Mutating a minibinder against a DUF3788 domain-containing protein

The target was a DUF3788 domain-containing protein with this sequence: MPYERIISKEHRPSNENILKTIGDITYWLELRQYLESSYDFTPELIDGGKHGWAIRYRRSGKTLCNLIPEKGAFTVLIVLGKKEAEKALSIMDQLNANVRQLLDNAKQLHDGRWLWIRVRKQGDVKSIKELLKIKRKPKKAE

The starting binder had this sequence: NKLEKKLSIMQKIFKQLLKLLRKLQSGKSNNPAHKIAIEILKKILIIEHSAYIKVKKKYKKEKKKSQ

Predicted starting complex, target first:
């Protein structure tokens, strides 16, 4: 049985393998292009261990998000610090139902509130963009 | 700056192509030609994204030199 995420201690996945695993890549490409056009963070393919291979957008030790390919989908991991979580709660009416529920249910851990957002619809993408804006102001919008 | 303008244009093209892909995907058709068009457009988007990254790297290198 294939795993939901890409788990391999010996082999990093190719971009082709990542895209094939996800299947419907429209939201994946939208988010990747948004990150590249709106932020100056460097993508890095990392082995997330039990969480699978992921593309991490990090700059100077600060992580903006991780994109985690999965069979038939992908997850965006966003970790919000206390003040960032407070700001996210203040804009709940701008987030879609799925992301609102994840934000309400996420516990505040030592290193922040961890939001594991499996992307299935356009509303998830729009909500992710709003959360990213809370973490870092984007470059000039286009 | 020519590279900055190029990146802006490439981003606009990418957004237009993405809109087209969404419209094609929202149509419910079992037509083989429709499915082929969607797959071709996905490949074009992959190529455009990769090209954007390459131009962005060149832009960042030139910006550092001019500082």
């Amino acid at each position: 049985m294939p795993y939901e995420r890409i788990i391999s201690k010996e082999h990093r996945p190719s971009n082709e393998n990542i895209l094939k695993t996800i299947g419907d890549i429209t939201y994946w490409l939208e988010l990747r292009q948004y990150l590249e056009s709106s932020y100056d963070f460097t993508p890095e393919l990392i082995d997330g261990g039990k969480h699978g291979w992921a593309i991490r957008y990090r700059r100077s030790g600060k992580t903006l998000c991780n994109l985690i390919p999965e069979k038939g989908a992908f997850t965006v991991l966003i970790v919000l610090g206390k003040k960032e979580a407070e700001k996210a709660l203040s804009i709940m009416d701008q987030l879609n139902a799925n992301v609102r529920q994840l934000l309400d249910n996420a516990k505040q851990l030592h290193d922040g509130r961890w939001l594991w957002i499996r992307v299935r619809k356009q509303g998830d993408v729009k909500s992710i963009k709003e959360l990213l804006k809370i973490k870092r102001k984007p470059k000039k919008a286009e | 700056n020519k590279l900055e303008k190029k990146l802006s244009i490439m981003q606009k093209i990418f957004k237009q192509l993405l809109k087209l892909l969404r419209k094609l995907q929202s149509g419910k058709s079992n037509n083989p030609a429709h499915k082929i068009a969607i797959e071709i457009l996905k490949k074009i988007l992959i190529i455009e994204h990769s090209a954007y990254i390459k131009v962005k790297k060149k832009y960042k290198k030139e910006k550092k030199k001019s500082q």

All structures and outcomes described here were predicted by computation, and none was measured in an experiment.

The first design carried K56N, in the binder's second helix. Lys56 lay against target Glu36, formed a salt bridge with it, and hydrogen bonded to the backbone of target Glu36 and Tyr39. Predicted affinity was essentially unchanged, and the starting sequence remained the parent, the best design so far. Asn56 kept only the backbone bond to Glu36, which suggests that the salt bridge added little.

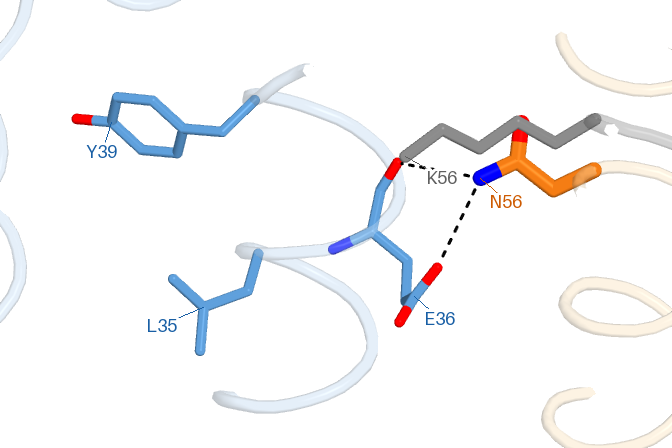
K56N near target Leu35, Glu36 and Tyr39, with the old side chain in gray, the new one in orange and target residues in blue. Here and below, any dashes link polar atoms that lie close in one sampled model; the text goes by what most predictions agree on, which may be fewer bonds.

The second design combined F14P in the first helix with I46V in the second. Phe14 rested on target Leu29 and Gln33, and Ile46 on target Leu19, Ile25 and Leu29. The design ranked far worse and was discarded. Pro14 only grazed Gln33, Val46 retained just Leu19, and binder Gln11 and His49 lost their hydrogen bonds to the target. Proline both removes the aromatic ring and tends to distort helices, making it a plausible cause, although this pair could not separate the mutations.

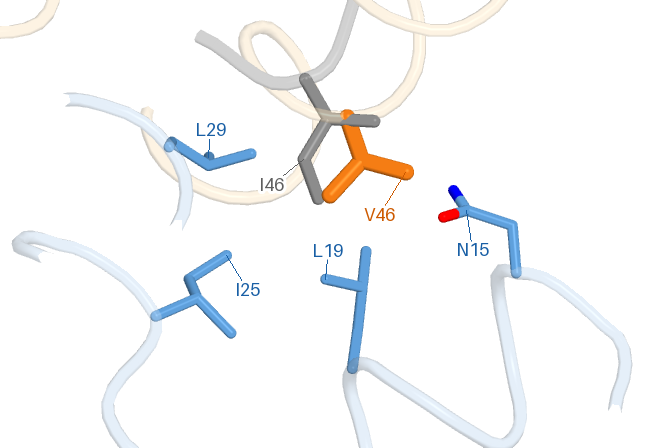
I46V with target Asn15, Leu19, Ile25 and Leu29.

The mutation Q11N shortened a first-helix side chain that hydrogen bonded to target Gln33 and Ser37 and lay against the latter. Predicted affinity increased, and this design became the parent. Asn11 kept only the bond to Gln33, so the contacts do not readily explain the gain. Possibly the shorter amide gave up less freedom of movement in forming that bond.

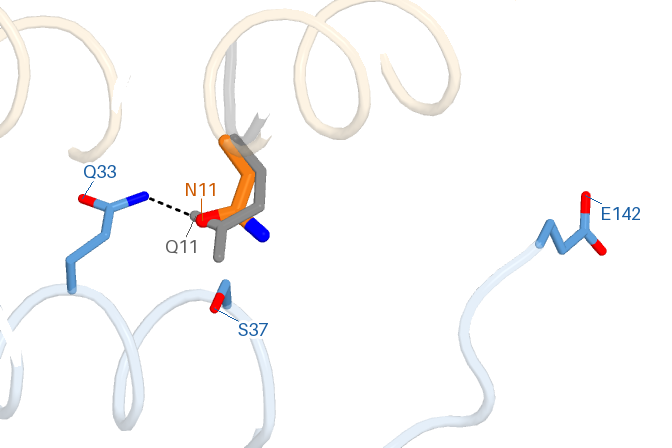
Q11N with target Gln33, Ser37 and Glu142.

Next, N11H was paired with I53N. Asn11 bonded to target Gln33, while Ile53, in the second helix, leaned on target Glu36. The result was a much poorer predicted binder, and neither mutation was kept. His11 preserved the bond and pressed against target Gln33 and Ser37. Asn53 hydrogen bonded to Glu36, which lost its salt bridge to binder Lys56. Crowding at position 11 or loss of nonpolar surface at 53 may have outweighed the new hydrogen bonds.

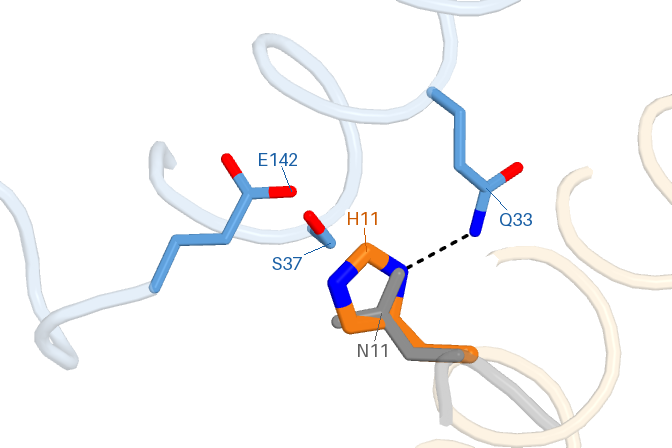
N11H with target Gln33, Ser37 and Glu142.

Y52F removed the hydroxyl from Tyr52, a second-helix residue lying across target Gln33, Glu36 and Ser37. This design ranked level with the parent and did not replace it. Phe52 covered the same residues, so the hydroxyl appeared dispensable.

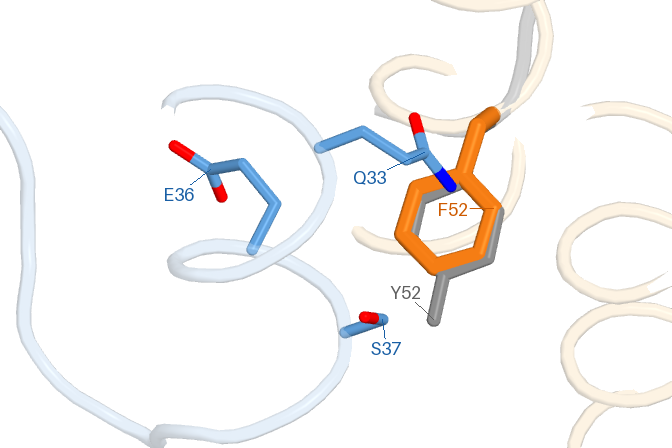
Y52F with target Gln33, Glu36 and Ser37.

N11Y and F14R together altered the binder's amide bonded to target Gln33 and its ring resting on target Leu29 and Gln33. The modelled interface deteriorated sharply, and the parent was retained. Tyr11 lay against Gln33 and Arg14 hydrogen bonded to it, but the binder shifted, and its Leu18 and Leu21 left target Glu30 and Thr26, respectively. A charged group is probably a poor cover for Leu29, though the bulk of Tyr11 may also have contributed.

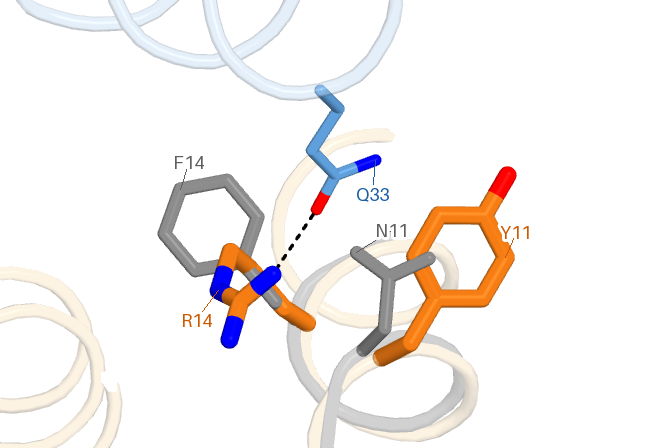
F14R and N11Y near target Gln33, with the old binder laid onto the new pose.

L21Y placed an aromatic ring in the first helix where Leu21 met target Thr26. Predicted affinity held steady, leaving the parent in place. Tyr21 also met Thr26, and binder Lys42 gained contact with target Ile25. The site seemed to have room for a larger side chain without rewarding it.

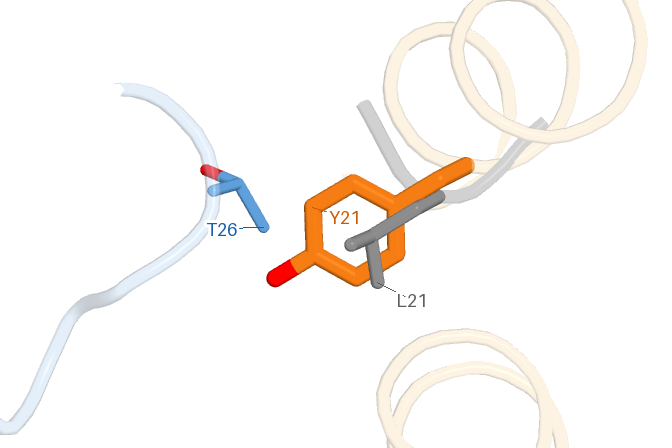
L21Y beside target Thr26.

At the neighboring position, R22H replaced an arginine that formed a salt bridge with target Glu30 and a hydrogen bond with target Gln122. The design ranked about the same and was not carried forward. His22 hydrogen bonded to both partners and settled against target Tyr27, which may have compensated for the lost salt bridge.

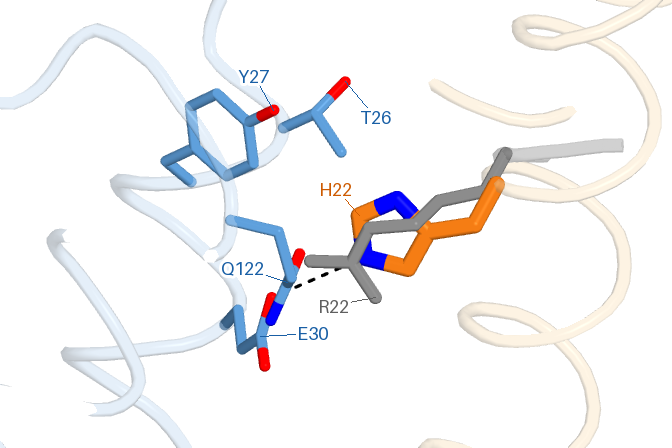
R22H with target Thr26, Tyr27, Glu30 and Gln122.

Another design joined I46V to K58E, both in the second helix. Ile46 touched target Leu19, Ile25 and Leu29, whereas Lys58 had no lasting target contact. There was no appreciable change in predicted affinity, and the parent stood. Val46 reached Leu19 and Leu29 but not Ile25, and Glu58 stayed unengaged. This tolerance of valine points to F14P as the main cause of the loss in the second design.

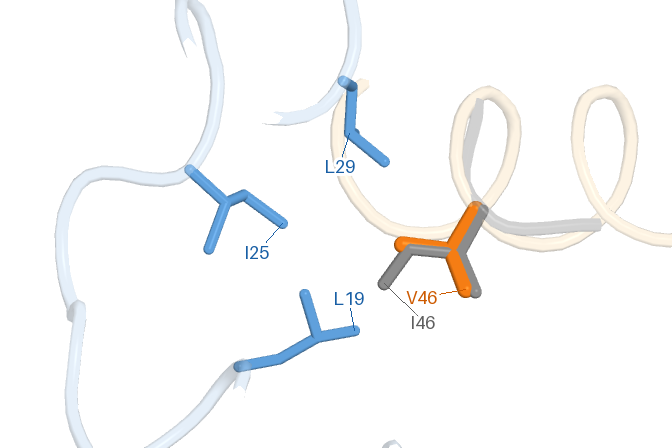
I46V with target Leu19, Ile25 and Leu29.

K2F and S66A changed residues near opposite ends of the binder, neither in regular contact with the target. The modelled interface was no better or worse, and both mutations were set aside. Phe2 and Ala66 found no partners either, as might be expected outside the binding surface.

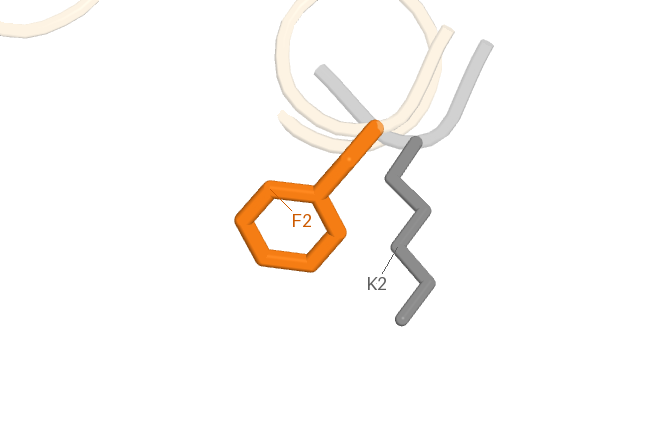
K2F, with no target residue close enough to be drawn.

I13T and R22K were then made together in the first helix. Ile13 had no persistent target contact, while Arg22 engaged target Glu30 and Gln122. This design was a better predicted binder and became the parent, adding both mutations to Q11N. Lys22 preserved the salt bridge and hydrogen bond and also lay against target Thr26, while Thr13 remained out of contact. A closer fit of lysine is the likelier explanation, but an indirect effect of Thr13 cannot be excluded.

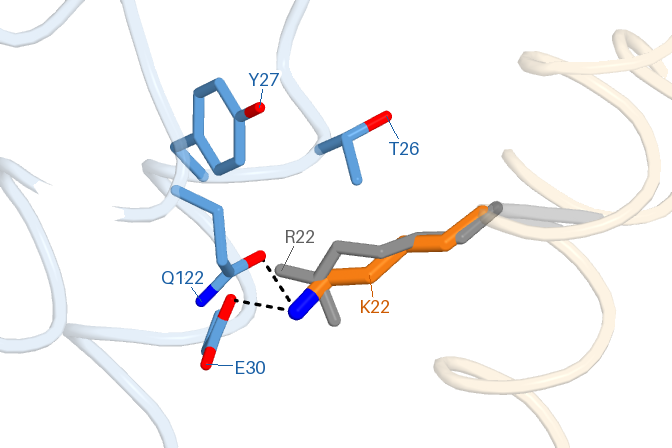
R22K with target Thr26, Tyr27, Glu30 and Gln122.

Y52N substituted a small amide for the binder's ring spanning target Gln33, Glu36 and Ser37. Predicted affinity decreased steeply, and the mutation was dropped. Asn52 made no stable contact, binder His49 lost its hold on Gln33, and binder Ile46 parted from target Leu29. Since phenylalanine had been tolerated, the ring seemed to be what mattered, perhaps also by steadying its neighbors.

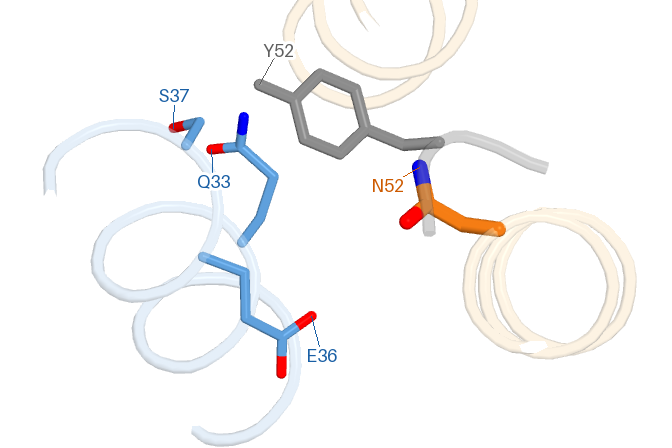
Y52N with target Gln33, Glu36 and Ser37.

F14Q put a polar side chain where Phe14 covered target Leu29 and Gln33. The design ranked far below the parent, which was kept. Gln14 scarcely reached Gln33, and although binder Leu18 gained contact with Leu29, binder Ile46 lost it and binder Gln25 lost its hydrogen bond to target Thr26. This single mutation supported what the proline and arginine designs had suggested, that position 14 needs a large nonpolar surface against Leu29.

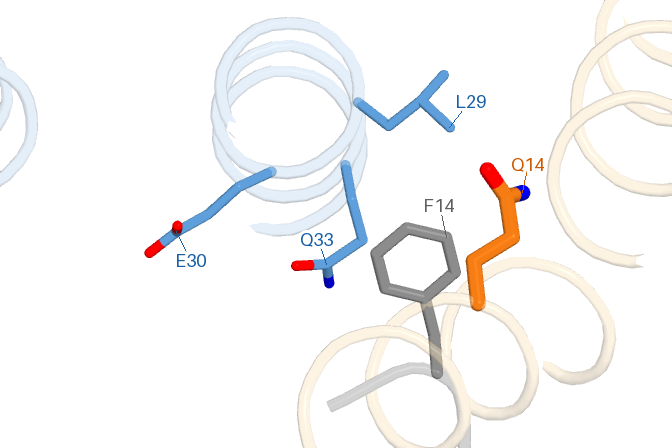
F14Q with target Leu29, Glu30 and Gln33.

K22E and K60Y replaced a lysine in each helix. Lys22 contacted target Thr26, Glu30 and Gln122, and Lys60 formed a salt bridge with target Asp40. The modelled interface deteriorated, and the pair was rejected. Tyr60 lay against Asp40 and hydrogen bonded to it, whereas Glu22 lost the lysine's contacts and brought a negative charge close to Glu30. Repulsion there is a likely cause, though the mutations were not tested apart.

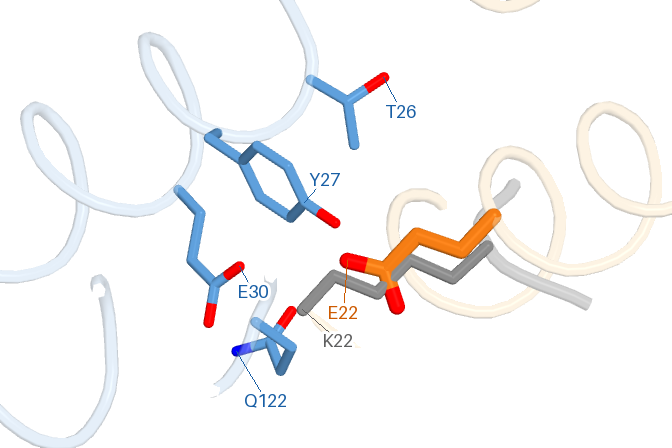
K22E with target Thr26, Tyr27, Glu30 and Gln122.

K22S alone shortened the side chain that reached target Thr26, Glu30 and Gln122. It gave a poorer predicted binder, so lysine stayed. Ser22 held none of these residues. Losing the contacts was apparently costly even without repulsion, consistent with the tolerance of histidine, which had still reached Glu30 and Gln122.

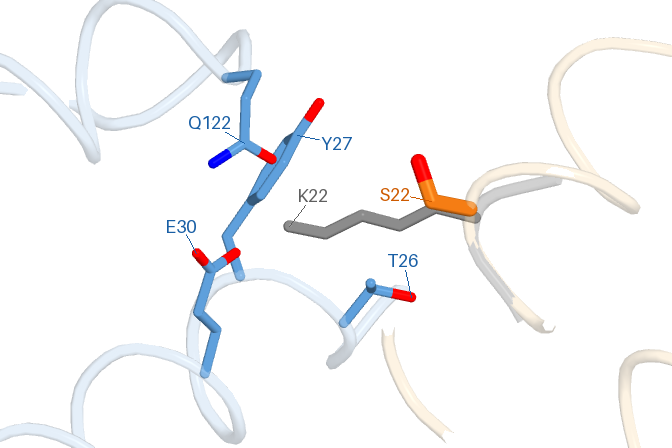
K22S with target Thr26, Tyr27, Glu30 and Gln122.

I46Y enlarged the binder residue facing target Leu19, Ile25 and Leu29. The ranking hardly moved, and the parent was unchanged. Tyr46 kept both leucines, gave up Ile25 and added a hydrogen bond to target Asn15. Taken with the valine result, this suggested that the hydrophobic patch accepts side chains of quite different sizes.

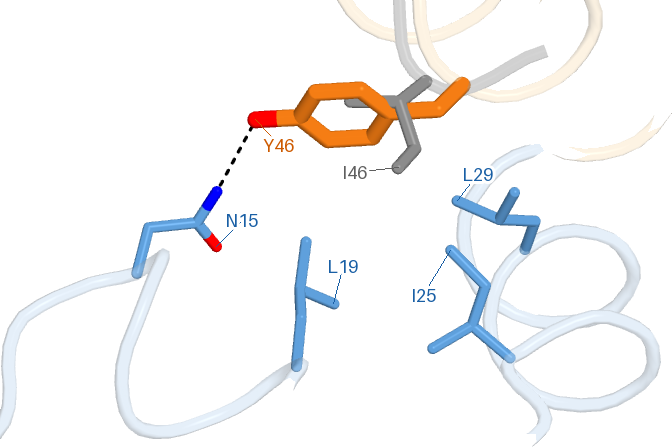
I46Y with target Asn15, Leu19, Ile25 and Leu29.

N11L and K22F made two polar binder positions hydrophobic. Asn11 had bonded to target Gln33, and Lys22 had engaged target Thr26, Glu30 and Gln122. A large decrease in predicted affinity followed, and neither mutation was retained. Leu11 touched target Glu36 and Ser37, with a backbone hydrogen bond to Gln33. Phe22 lay on Thr26 and Glu30 without the lysine's polar bonds, and the links from binder Gln25 to Thr26 and binder Lys42 to target Asp24 disappeared. Added nonpolar contact seemingly could not replace these interactions, although each mutation's share is unknown.

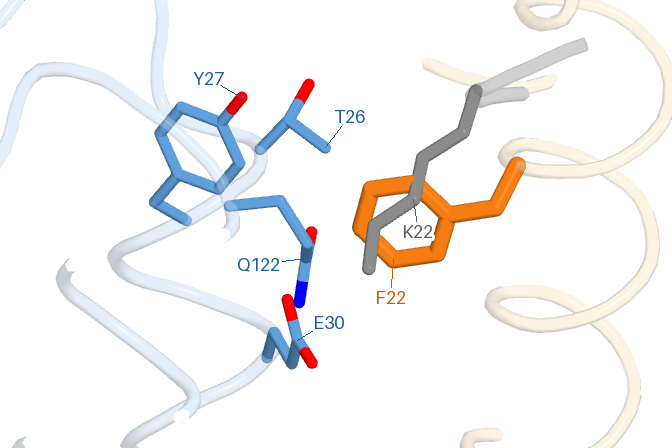
K22F with target Thr26, Tyr27, Glu30 and Gln122.

L21Q exchanged the binder's leucine beside target Thr26 for a polar residue of similar size. The design ranked worse and was not adopted. Gln21 only brushed Thr26. Binder Gln25 gained a hydrogen bond to target Asp24, but binder Lys42 lost its salt bridge there, and binder Ile46 lost target Leu29. Because tyrosine had served as well as leucine, position 21 probably needs nonpolar surface against the threonine.

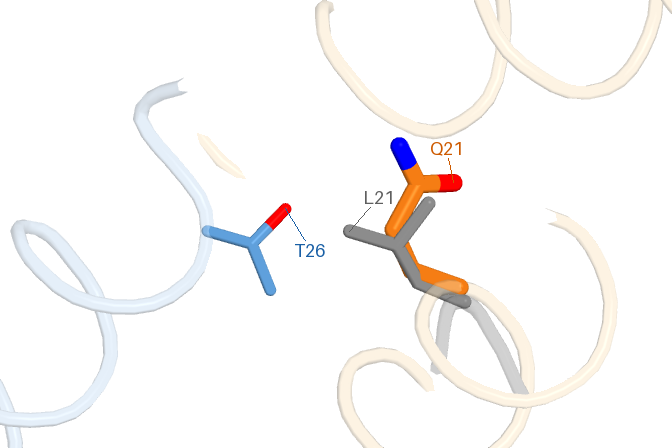
L21Q beside target Thr26.

S8K was combined with K60L. Ser8, in the first helix, made only glancing contact with target Glu142, and Lys60 paired with target Asp40. Predicted affinity stayed about the same, and the parent was retained. Lys8 still only skimmed Glu142, Leu60 hardly reached Asp40, and binder Lys42 lost its salt bridge to target Asp24. These salt bridges appeared to contribute little, as is common where water competes for charged groups.

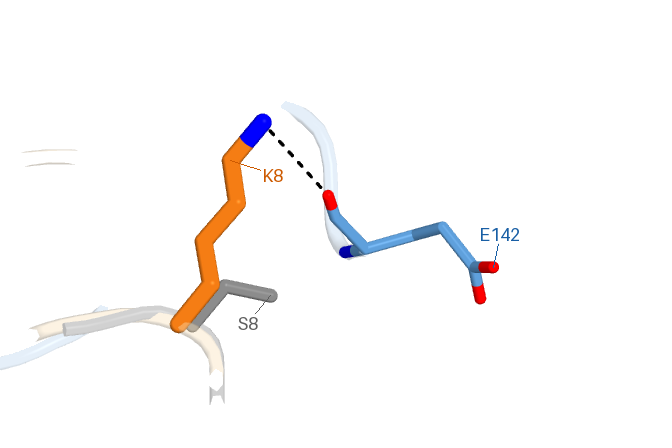
S8K beside target Glu142.

The best design overall carried Q11N, I13T and R22K. It ranked better than the starting binder, and its interface was predicted with confidence. Its sequence was: NKLEKKLSIMNKTFKQLLKLLKKLQSGKSNNPAHKIAIEILKKILIIEHSAYIKVKKKYKKEKKKSQ

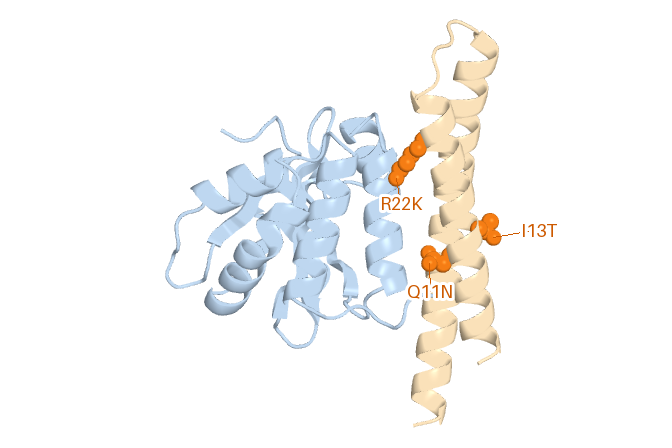
The final complex, with the target in pale blue, the binder in pale orange and side chains that differ from the start as orange spheres.

Against this target, the predictions favored aromatic rings at binder positions 14 and 52, covering the target helix that bears Leu29, Gln33, Glu36 and Ser37. Phenylalanine served at 14, and either tyrosine or phenylalanine at 52. They also favored leucine or tyrosine at 21 against target Thr26, a compact asparagine at 11 bonded to target Gln33, and a side chain at 22 able to bond with target Glu30 and Gln122, which was lysine in the best design. Position 46 accepted isoleucine, valine or tyrosine against target Leu19 and Leu29. Binder Leu18, Gln25, His49 and Ile53 also lined the interface, but their individual requirements were not established.

The changes to avoid, according to the predictions, were polar replacements at binder positions 14, 21 and 52, and a short or probably an acidic residue at 22. Histidine, tyrosine and leucine at 11 were suspect, although each appeared only alongside another mutation. The salt bridges from binder positions 56 and 60 seemed expendable, and mutations near the chain ends brought no predicted gain.